User: The target is a CheW-like domain protein from Eubacteriales, and the binder is a 67-residue minibinder.

Target sequence: MDRLRDSYLLFYLAGFSFLLPLQWVERVSAMSERDPELPLAVGGGMEFPPVETGQPYLIIVRCRDLRFGIGAESVAGLAEIGEERIHGIPEGVMSSHNRYLKAMALLEGEDGGYDPAFVLDPLAMGLE

Starting design: MSLTMNIRWRVSADDLDSPSAEARVDLKILTAYSLLEARRGRDPDSFSADVEIDRDEGVVDIRVEVR

Backbone model:
Amino acid sequence: MDRLRDSYLLFYLAGFSFLLPLQWVERVSAMSERDPELPLAVGGGMEFPPVETGQPYLIIVRCRDLRFGIGAESVAGLAEIGEERIHGIPEGVMSSHNRYLKAMALLEGEDGGYDPAFVLDPLAMGLE
Amino acid sequence: MSLTMNIRWRVSADDLDSPSAEARVDLKILTAYSLLEARRGRDPDSFSADVEIDRDEGVVDIRVEVR
Repeated sequence: MDRLRDSYLLFYLAGFSFLLPLQWVERVSAMSERDPELPLAVGGGMEFPPVETGQPYLIIVRCRDLRFGIGAESVAGLAEIGEERIHGIPEGVMSSHNRYLKAMALLEGEDGGYDPAFVLDPLAMGLE
Repeated sequence: MSLTMNIRWRVSADDLDSPSAEARVDLKILTAYSLLEARRGRDPDSFSADVEIDRDEGVVDIRVEVR
């Protein structure tokens, strides 16, 4: 559905804003309710957990044959973002530390400025 | 014509030594790049980033330039 292609789950982790295409979001729940057999995305390049901040939210991702959880410090909700606000990550800035990102977006801030956010690539975040 | 952004990140020595420190610096660089690209209004011809770490002051200075 074209509407789902423009819809993202906006969440926060490690002081950064992340966007996850809504079509890949199975559920958002409390981390305390996590199925112990559900793997968490600490591999695949997204390893930010400061021990002290905790991640009280669990985002359950289902993408093709992959199913895993992402811990989040908070979940802001749904964002509708048109393709004109999405841009790729240039090869000159690609690194081993951002391979899990598909793209970047500029979100509107409350005062009319822009807040960058990073679009996740669930396939690059997948478990081996 | 070039555009530049400077980011100052105050950080503890323990946080600088953590495994996530390089990833956090990388995302701060991408944040700056995204904002400079938007301000410029078109794709830049080139990009550079310089990172200076002052462990005594607990500061990481990041300079991003797009041309």

How does this design sit on the target?

Reply: All structures and binding outcomes here are computational predictions, and none has been measured. The binder lays its second helix across a largely hydrophobic surface. In the middle, binder L27 meets target F16, F48 and F118, while binder L30 rests against target V93, N98, M104 and F118. Near the start of the helix, binder E22 hydrogen bonds to target H97, and binder D26 to target S95 and N98. Farther along, binder T31, S34 and L35 gather around target P116. From the second strand, binder F47 reaches target V93.

User: What happens with S12R, T31I, V59T and V66I in the binder?

Reply: Computed binding goes down, so the starting design remains the incumbent, the best so far and the basis for the next variant. Of these positions, only T31 has a steady partner, target P116; the others lie in a loop and the third strand. The variant cannot be placed reliably, so contacts do not reveal which substitution is responsible.

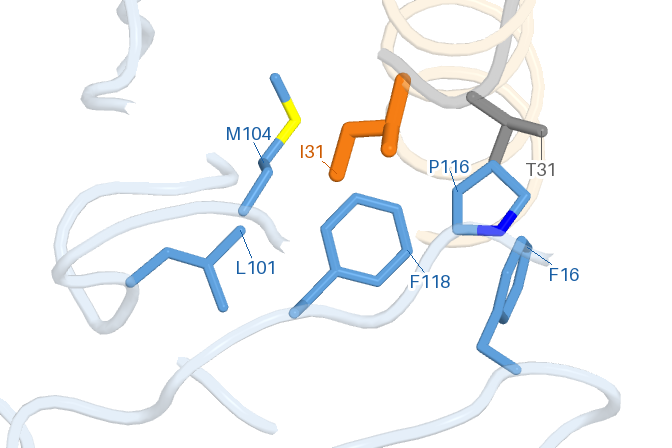
T31I overlaid on the earlier pose near target F16, P116 and F118, with the old side chain gray, the new one orange and target residues blue. The close-ups each come from a single predicted structure, whose polar contacts are dashed; the text goes by what most predictions agree on, which may be fewer bonds.

User: What about E22A alone?

Reply: Expected affinity is about the same, and the incumbent stays. Alanine gives up the hydrogen bond to target H97 but still lies against that residue, which suggests the bond contributes little here.

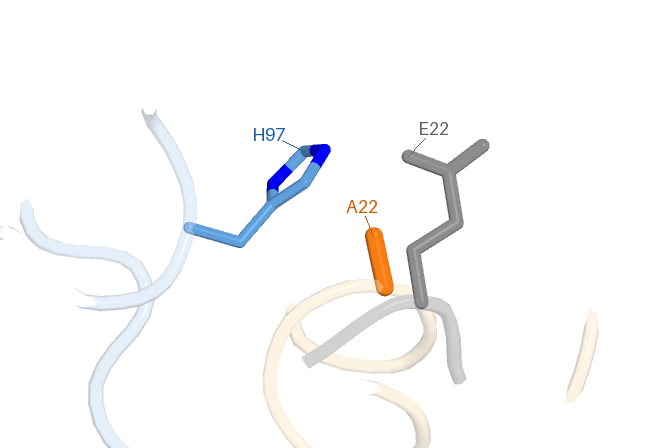
E22A beside target H97.

User: And L30E with A38T?

Reply: The pair is predicted to destabilize the complex severely. Binder A38 only grazes target L106, whereas L30 sits among target V93, M104 and F118. No dependable pose emerges, but the cost of burying a charge in that nonpolar patch is a likely cause.

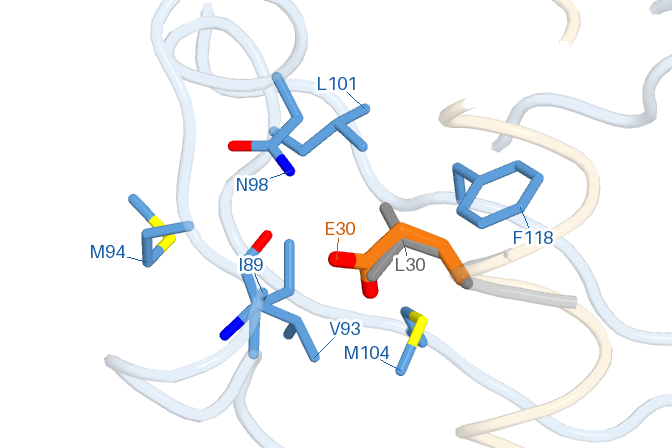
L30E overlaid on the earlier pose among target V93, M104 and F118.

User: How do L27M and F47W fare?

Reply: They are expected to reduce affinity. Methionine puts a more flexible chain where leucine meets the target's phenylalanines, and tryptophan enlarges the ring beside target V93. Either could disturb the fit, though the new contacts are too uncertain to tell.

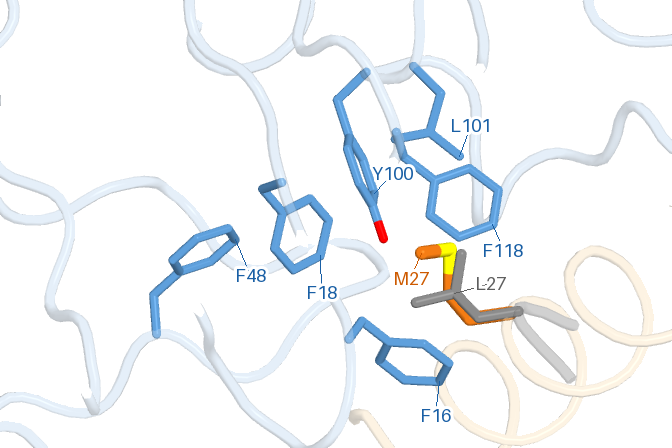
L27M near target F16, F48 and F118.

User: Suppose F47W comes with D26L instead.

Reply: Computed binding drops sharply. Leucine cannot make the hydrogen bonds that aspartate offers target S95 and N98, and tryptophan again adds bulk near target V93. With both changed and no trustworthy pose, the drop cannot be pinned on the missing bonds.

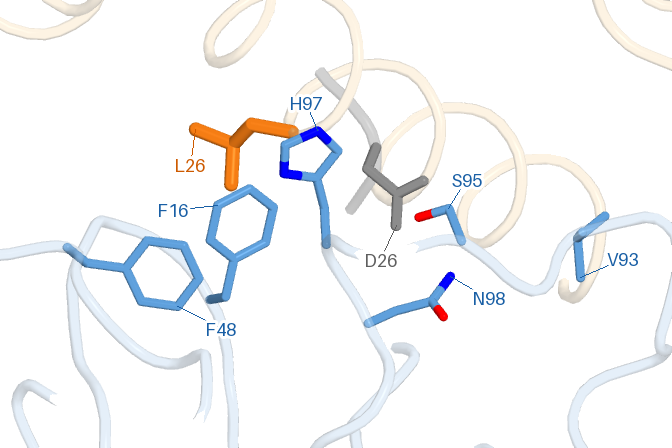
D26L overlaid on the earlier pose near target S95, H97 and N98.

User: What does K28I do?

Reply: It is predicted to destabilize the complex. In the incumbent, this helix lysine leans on target F16. Isoleucine is shorter and branches close to the backbone, so it may follow the ring less well, although the variant's placement is unresolved.

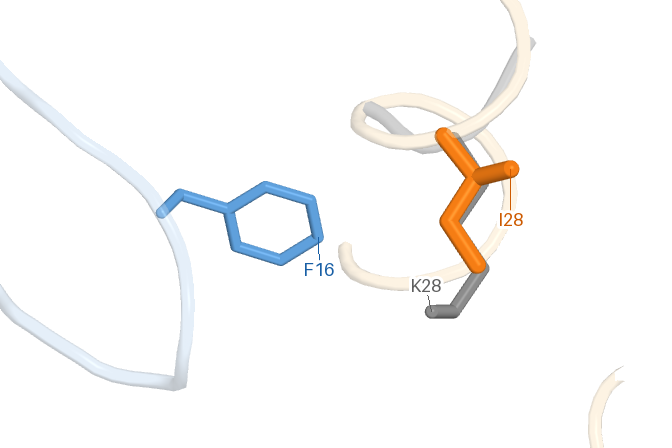
K28I overlaid on the earlier pose beside target F16.

User: What comes of R24L with D26V?

Reply: Computed binding holds about level, so neither is kept. Binder R24 only brushes target F16 and F48, while L24 settles against target F48 and P49. Binder V26 still touches target N98 but loses the hydrogen bonds to it and to S95, and binder L30 also parts from target N98. New nonpolar contact may offset the lost polar contact.

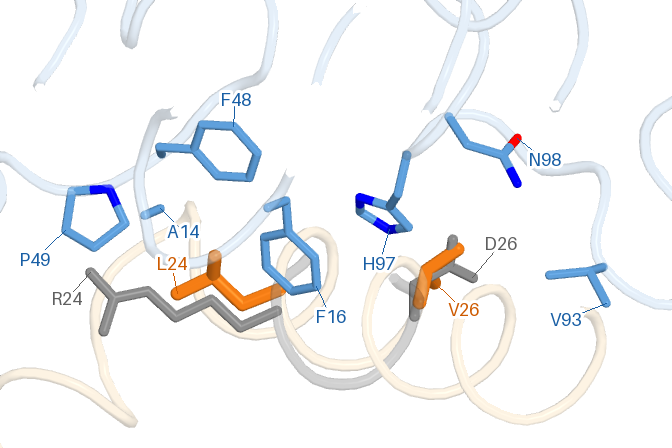
D26V and R24L with target F48, P49, H97 and N98.

User: How about R24F, L27M, L30Y and S34H together?

Reply: This set is expected to reduce affinity greatly. All lie on the binding helix, and rings replace both the leucine facing target M104 and the small serine beside target P116. Crowding is plausible, but there is no reliable pose to confirm it or single out a substitution.

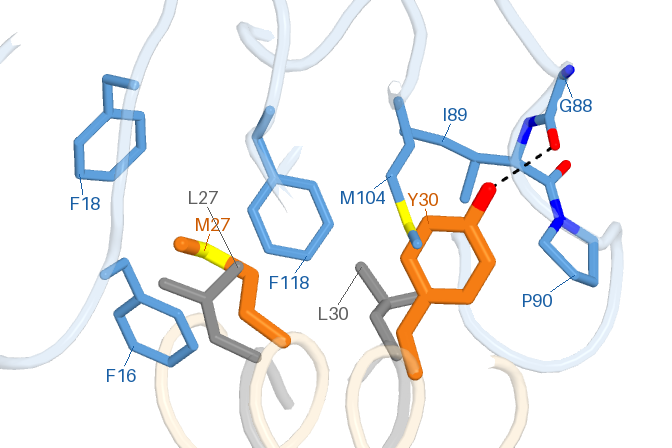
L30Y and L27M near target F16, P90, M104 and F118.

User: And A23M with T31F?

Reply: Computed binding goes far down. Binder A23 sits at the fringe of target F48 and H97, and T31 against target P116. Both replacements are much larger and might keep the helix from seating, though their contacts cannot be established.

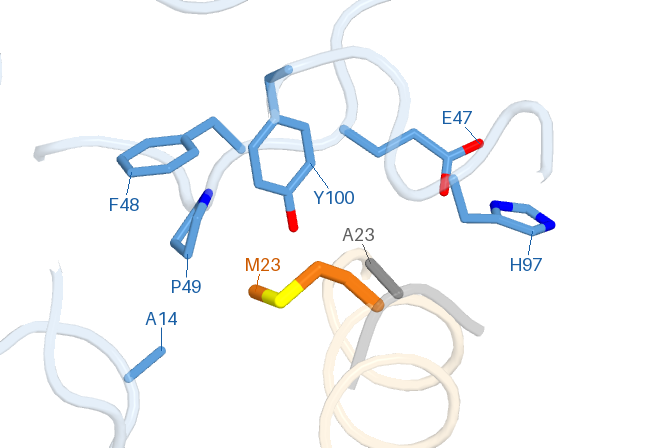
A23M near target F48, H97 and Y100.

User: What is the outcome for L27N and L30F?

Reply: The prediction is a strongly destabilized complex, with no settled arrangement. Both central leucines normally meet target F118. Asparagine brings a polar amide to an aromatic surface, and phenylalanine is broader and more rigid than leucine, so either may be a poor match.

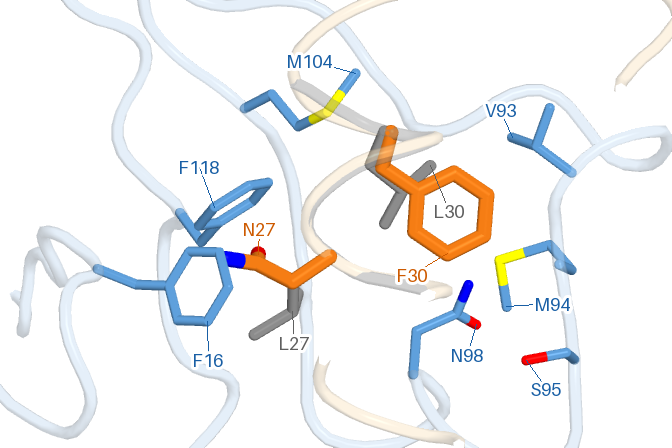
L27N and L30F overlaid on the earlier pose near target F16, V93, M104 and F118.

User: What about R24E, Y33F, A38V and F47Y?

Reply: Expected affinity falls steeply. The variant reverses a charge near target F16, removes a hydroxyl near target P90, adds branching near target L106 and adds a hydroxyl near target V93. Its position on the target is uncertain, leaving the loss unexplained.

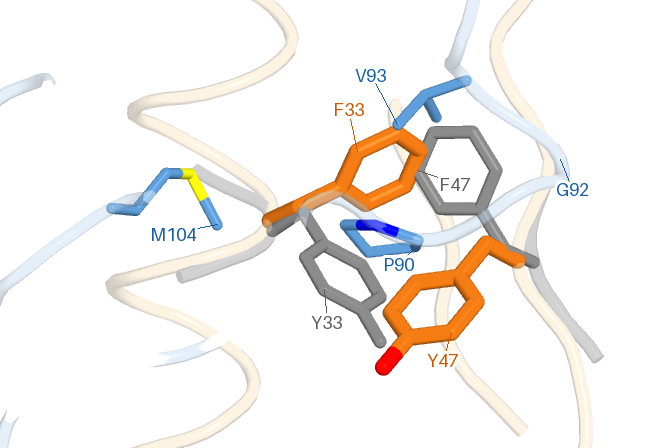
F47Y and Y33F with target P90, V93 and M104.

User: How does E37R fare?

Reply: Computed binding goes up, and this variant becomes the incumbent. Late in the binding helix, glutamate scarcely reaches target H87, whereas arginine lies against it. Binder Y33 now meets that histidine too, binder S34 hydrogen bonds to it, and binder L30 gains target P90.

In exchange, binder D26 loses its packing on target H97 and its bond to target N98, and binder L30 leaves target N98. The longer arginine seems to favor a seating that engages the H87 side of the site.

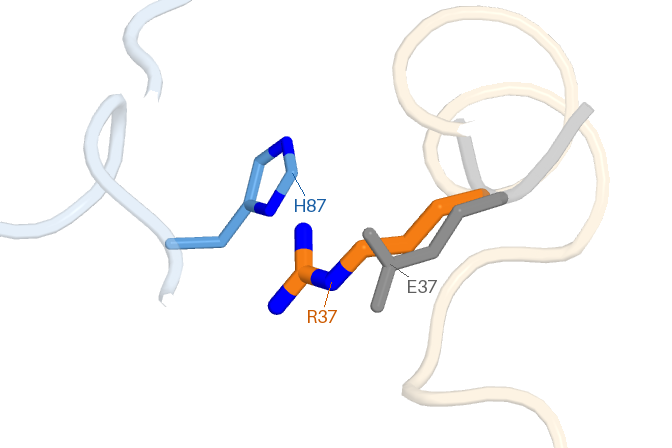
E37R beside target H87.

User: With R37 in place, what does L30S do?

Reply: It is predicted to destabilize the complex drastically. The incumbent's L30 nestles among target I89, P90, V93, M104 and F118, and small, polar serine would probably leave that hollow unfilled. The variant has no credible pose, but this lone substitution ties the loss to position 30.

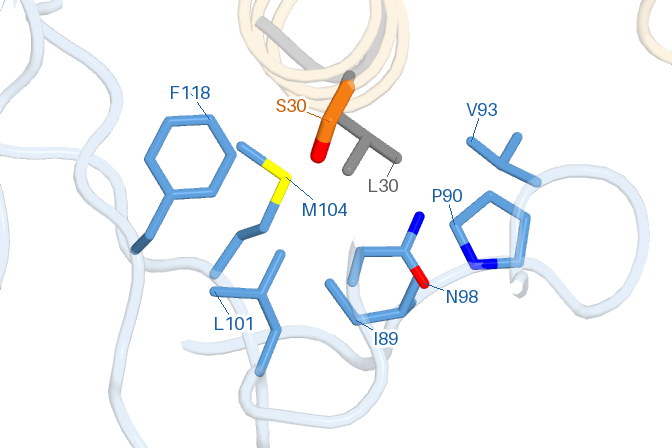
L30S overlaid on the earlier pose among target I89, P90, V93, M104 and F118.

User: And T31M?

Reply: Computed binding is essentially unchanged, so threonine stays. Methionine extends the contact from target P116 to F16 and F118 as well. Touching more surface brings no evident benefit, and the contacts do not explain why.

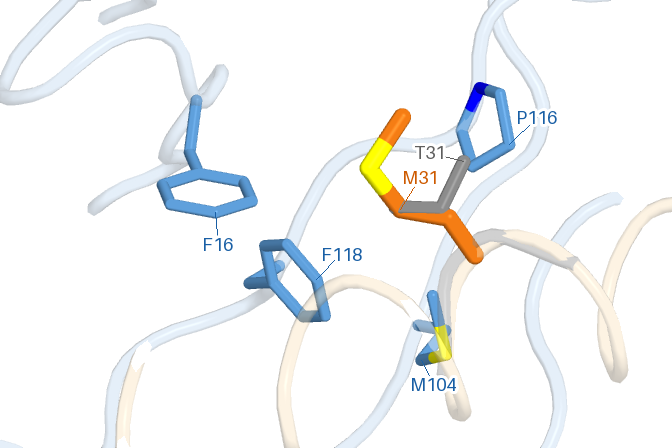
T31M with target F16, P116 and F118.

User: What happens with D26E and T31E?

Reply: Together they are expected to enhance affinity, and both join R37 in the incumbent. Binder D26 has only a tenuous touch on target S95 and H97. Glutamate, one carbon longer, hydrogen bonds to target S95 and N98 and rests on H97, so its reach may recover the polar contacts weakened with E37R.

Binder E31 adds target F16 and F118 to its P116 contact, presumably through its methylene groups, while binder S34 slips off target P116. Since methionine meets the same partners without a gain, E26 is a tempting explanation, but neither substitution is tested alone.

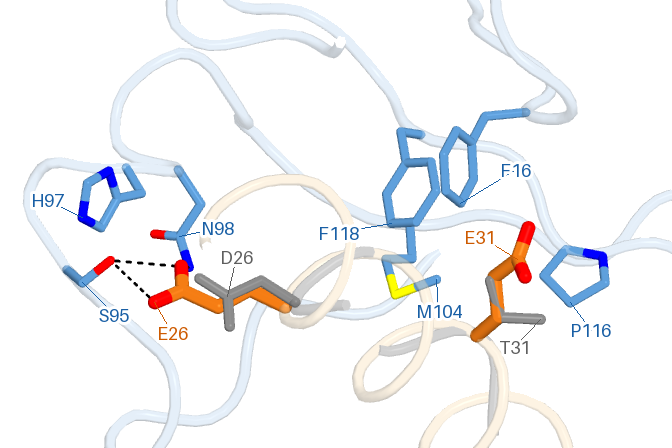
T31E and D26E with target F16, S95, N98, P116 and F118.

User: What about S12R, A38H, F47V and V60I?

Reply: The combination is predicted to stabilize the complex, and all of it carries forward. Where alanine hardly reaches target L106, binder H38 lies against both L106 and Y114. Binder V47 keeps target P90 and V93 while giving up G92. Elsewhere, binder A23 gains a backbone hydrogen bond to target N98, and binder S34 regains target P116.

Positions 12 and 60, in a loop and the third strand, have no lasting target contact before or after. The histidine's reach and the smaller valine may help the helix settle, though the credit cannot be divided.

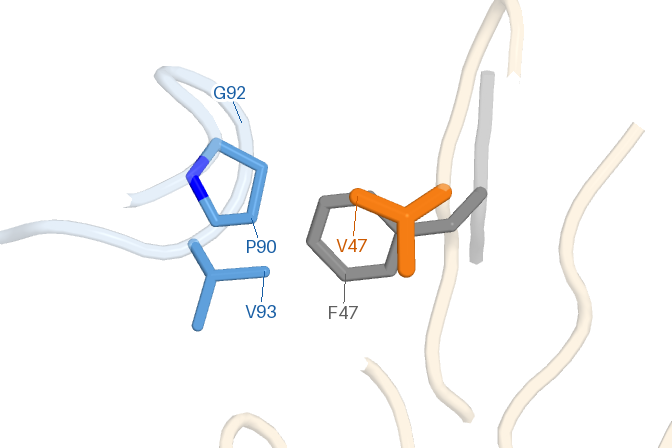
F47V beside target P90, G92 and V93.

User: How do E22Y and Y33N fare?

Reply: Computed binding goes down by a wide margin. Binder Y22 loses glutamate's hold on target H97. Binder N33 only skims target P90, where tyrosine covers both H87 and P90. Binder A23 also loses target H97 and N98, and binder S34 loses target P116. Given the earlier tolerance of E22A, the missing ring at 33 or the added bulk at 22 seems a likelier cause than the lost bond to target H97.

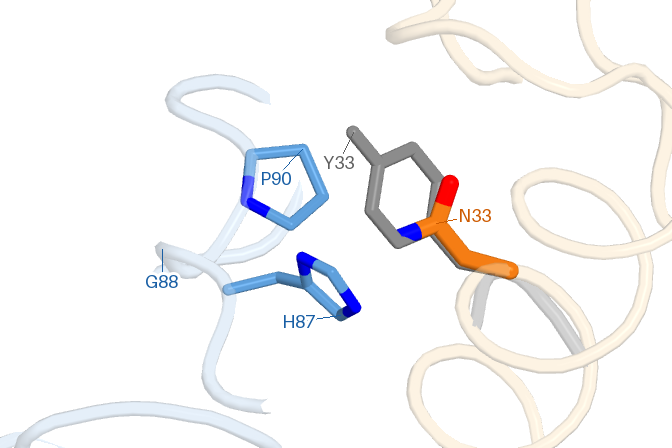
Y33N near target H87, G88 and P90.

User: And I29V with S34H?

Reply: They are expected to reduce affinity, so the incumbent stands. The shorter V29 nearly loses target V93. Histidine at 34 trades serine's hydrogen bond to target H87 and its P116 contact for packing across target H87, M104, A105 and L106. Binder R37 gains a hydrogen bond to target H87, but binder Y33 loses that residue and binder V47 loses target P90. The larger ring may displace its neighbors, although the trimmed side chain at 29 could matter too.

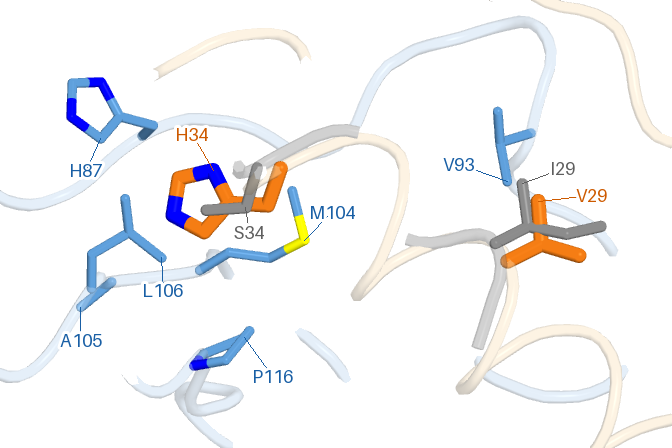
S34H and I29V with target H87, V93, M104 and L106.

User: Which design is best overall?

Reply: It is the incumbent carrying S12R, D26E, T31E, E37R, A38H, F47V and V60I. Its computed binding is far above that of the start, and its interface is predicted with confidence.

Final design: MSLTMNIRWRVRADDLDSPSAEARVELKILEAYSLLRHRRGRDPDSVSADVEIDRDEGVIDIRVEVR

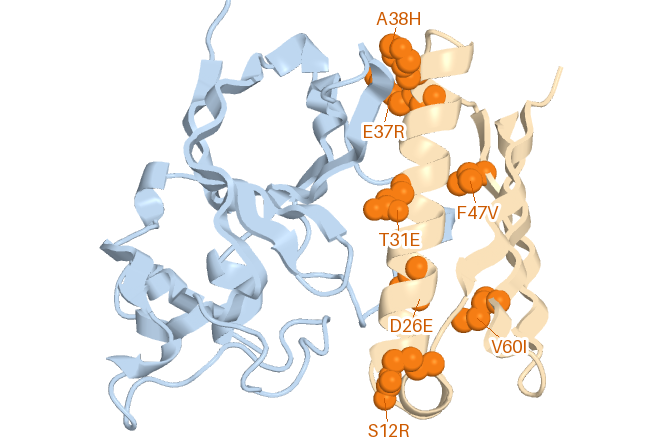
The whole final complex, with the target pale blue, the binder pale orange and side chains that differ from the start as orange spheres.

User: What does this target want from a binder?

Reply: The predictions favor a helix with a closely fitting hydrophobic center. Leucine at binder position 30, among target I89, P90, V93, M104 and F118, has the clearest support, since every variant replacing it loses much computed binding. Beside it, binder L27 and K28 cover target F16. Position 31 accepts the flexible chains of methionine or glutamate, while variants containing isoleucine or phenylalanine there fare worse.

Around that center, the predictions favor reach. Binder R37 against target H87 helps as a lone substitution. Binder E26 bonding to target S95 and N98, binder H38 against target L106 and Y114, and a compact binder V47 beside target P90 and V93 are supported only in combinations. The best design also keeps binder Y33 over target H87 and P90, and a small S34 that bonds to that histidine.

The predictions argue against serine at 30 and isoleucine at 28. Less directly, they discourage charged or aromatic residues at 30, replacing L27 or Y33, histidine at 34, and larger rings at 47. Extra contacts alone do not ensure better computed binding.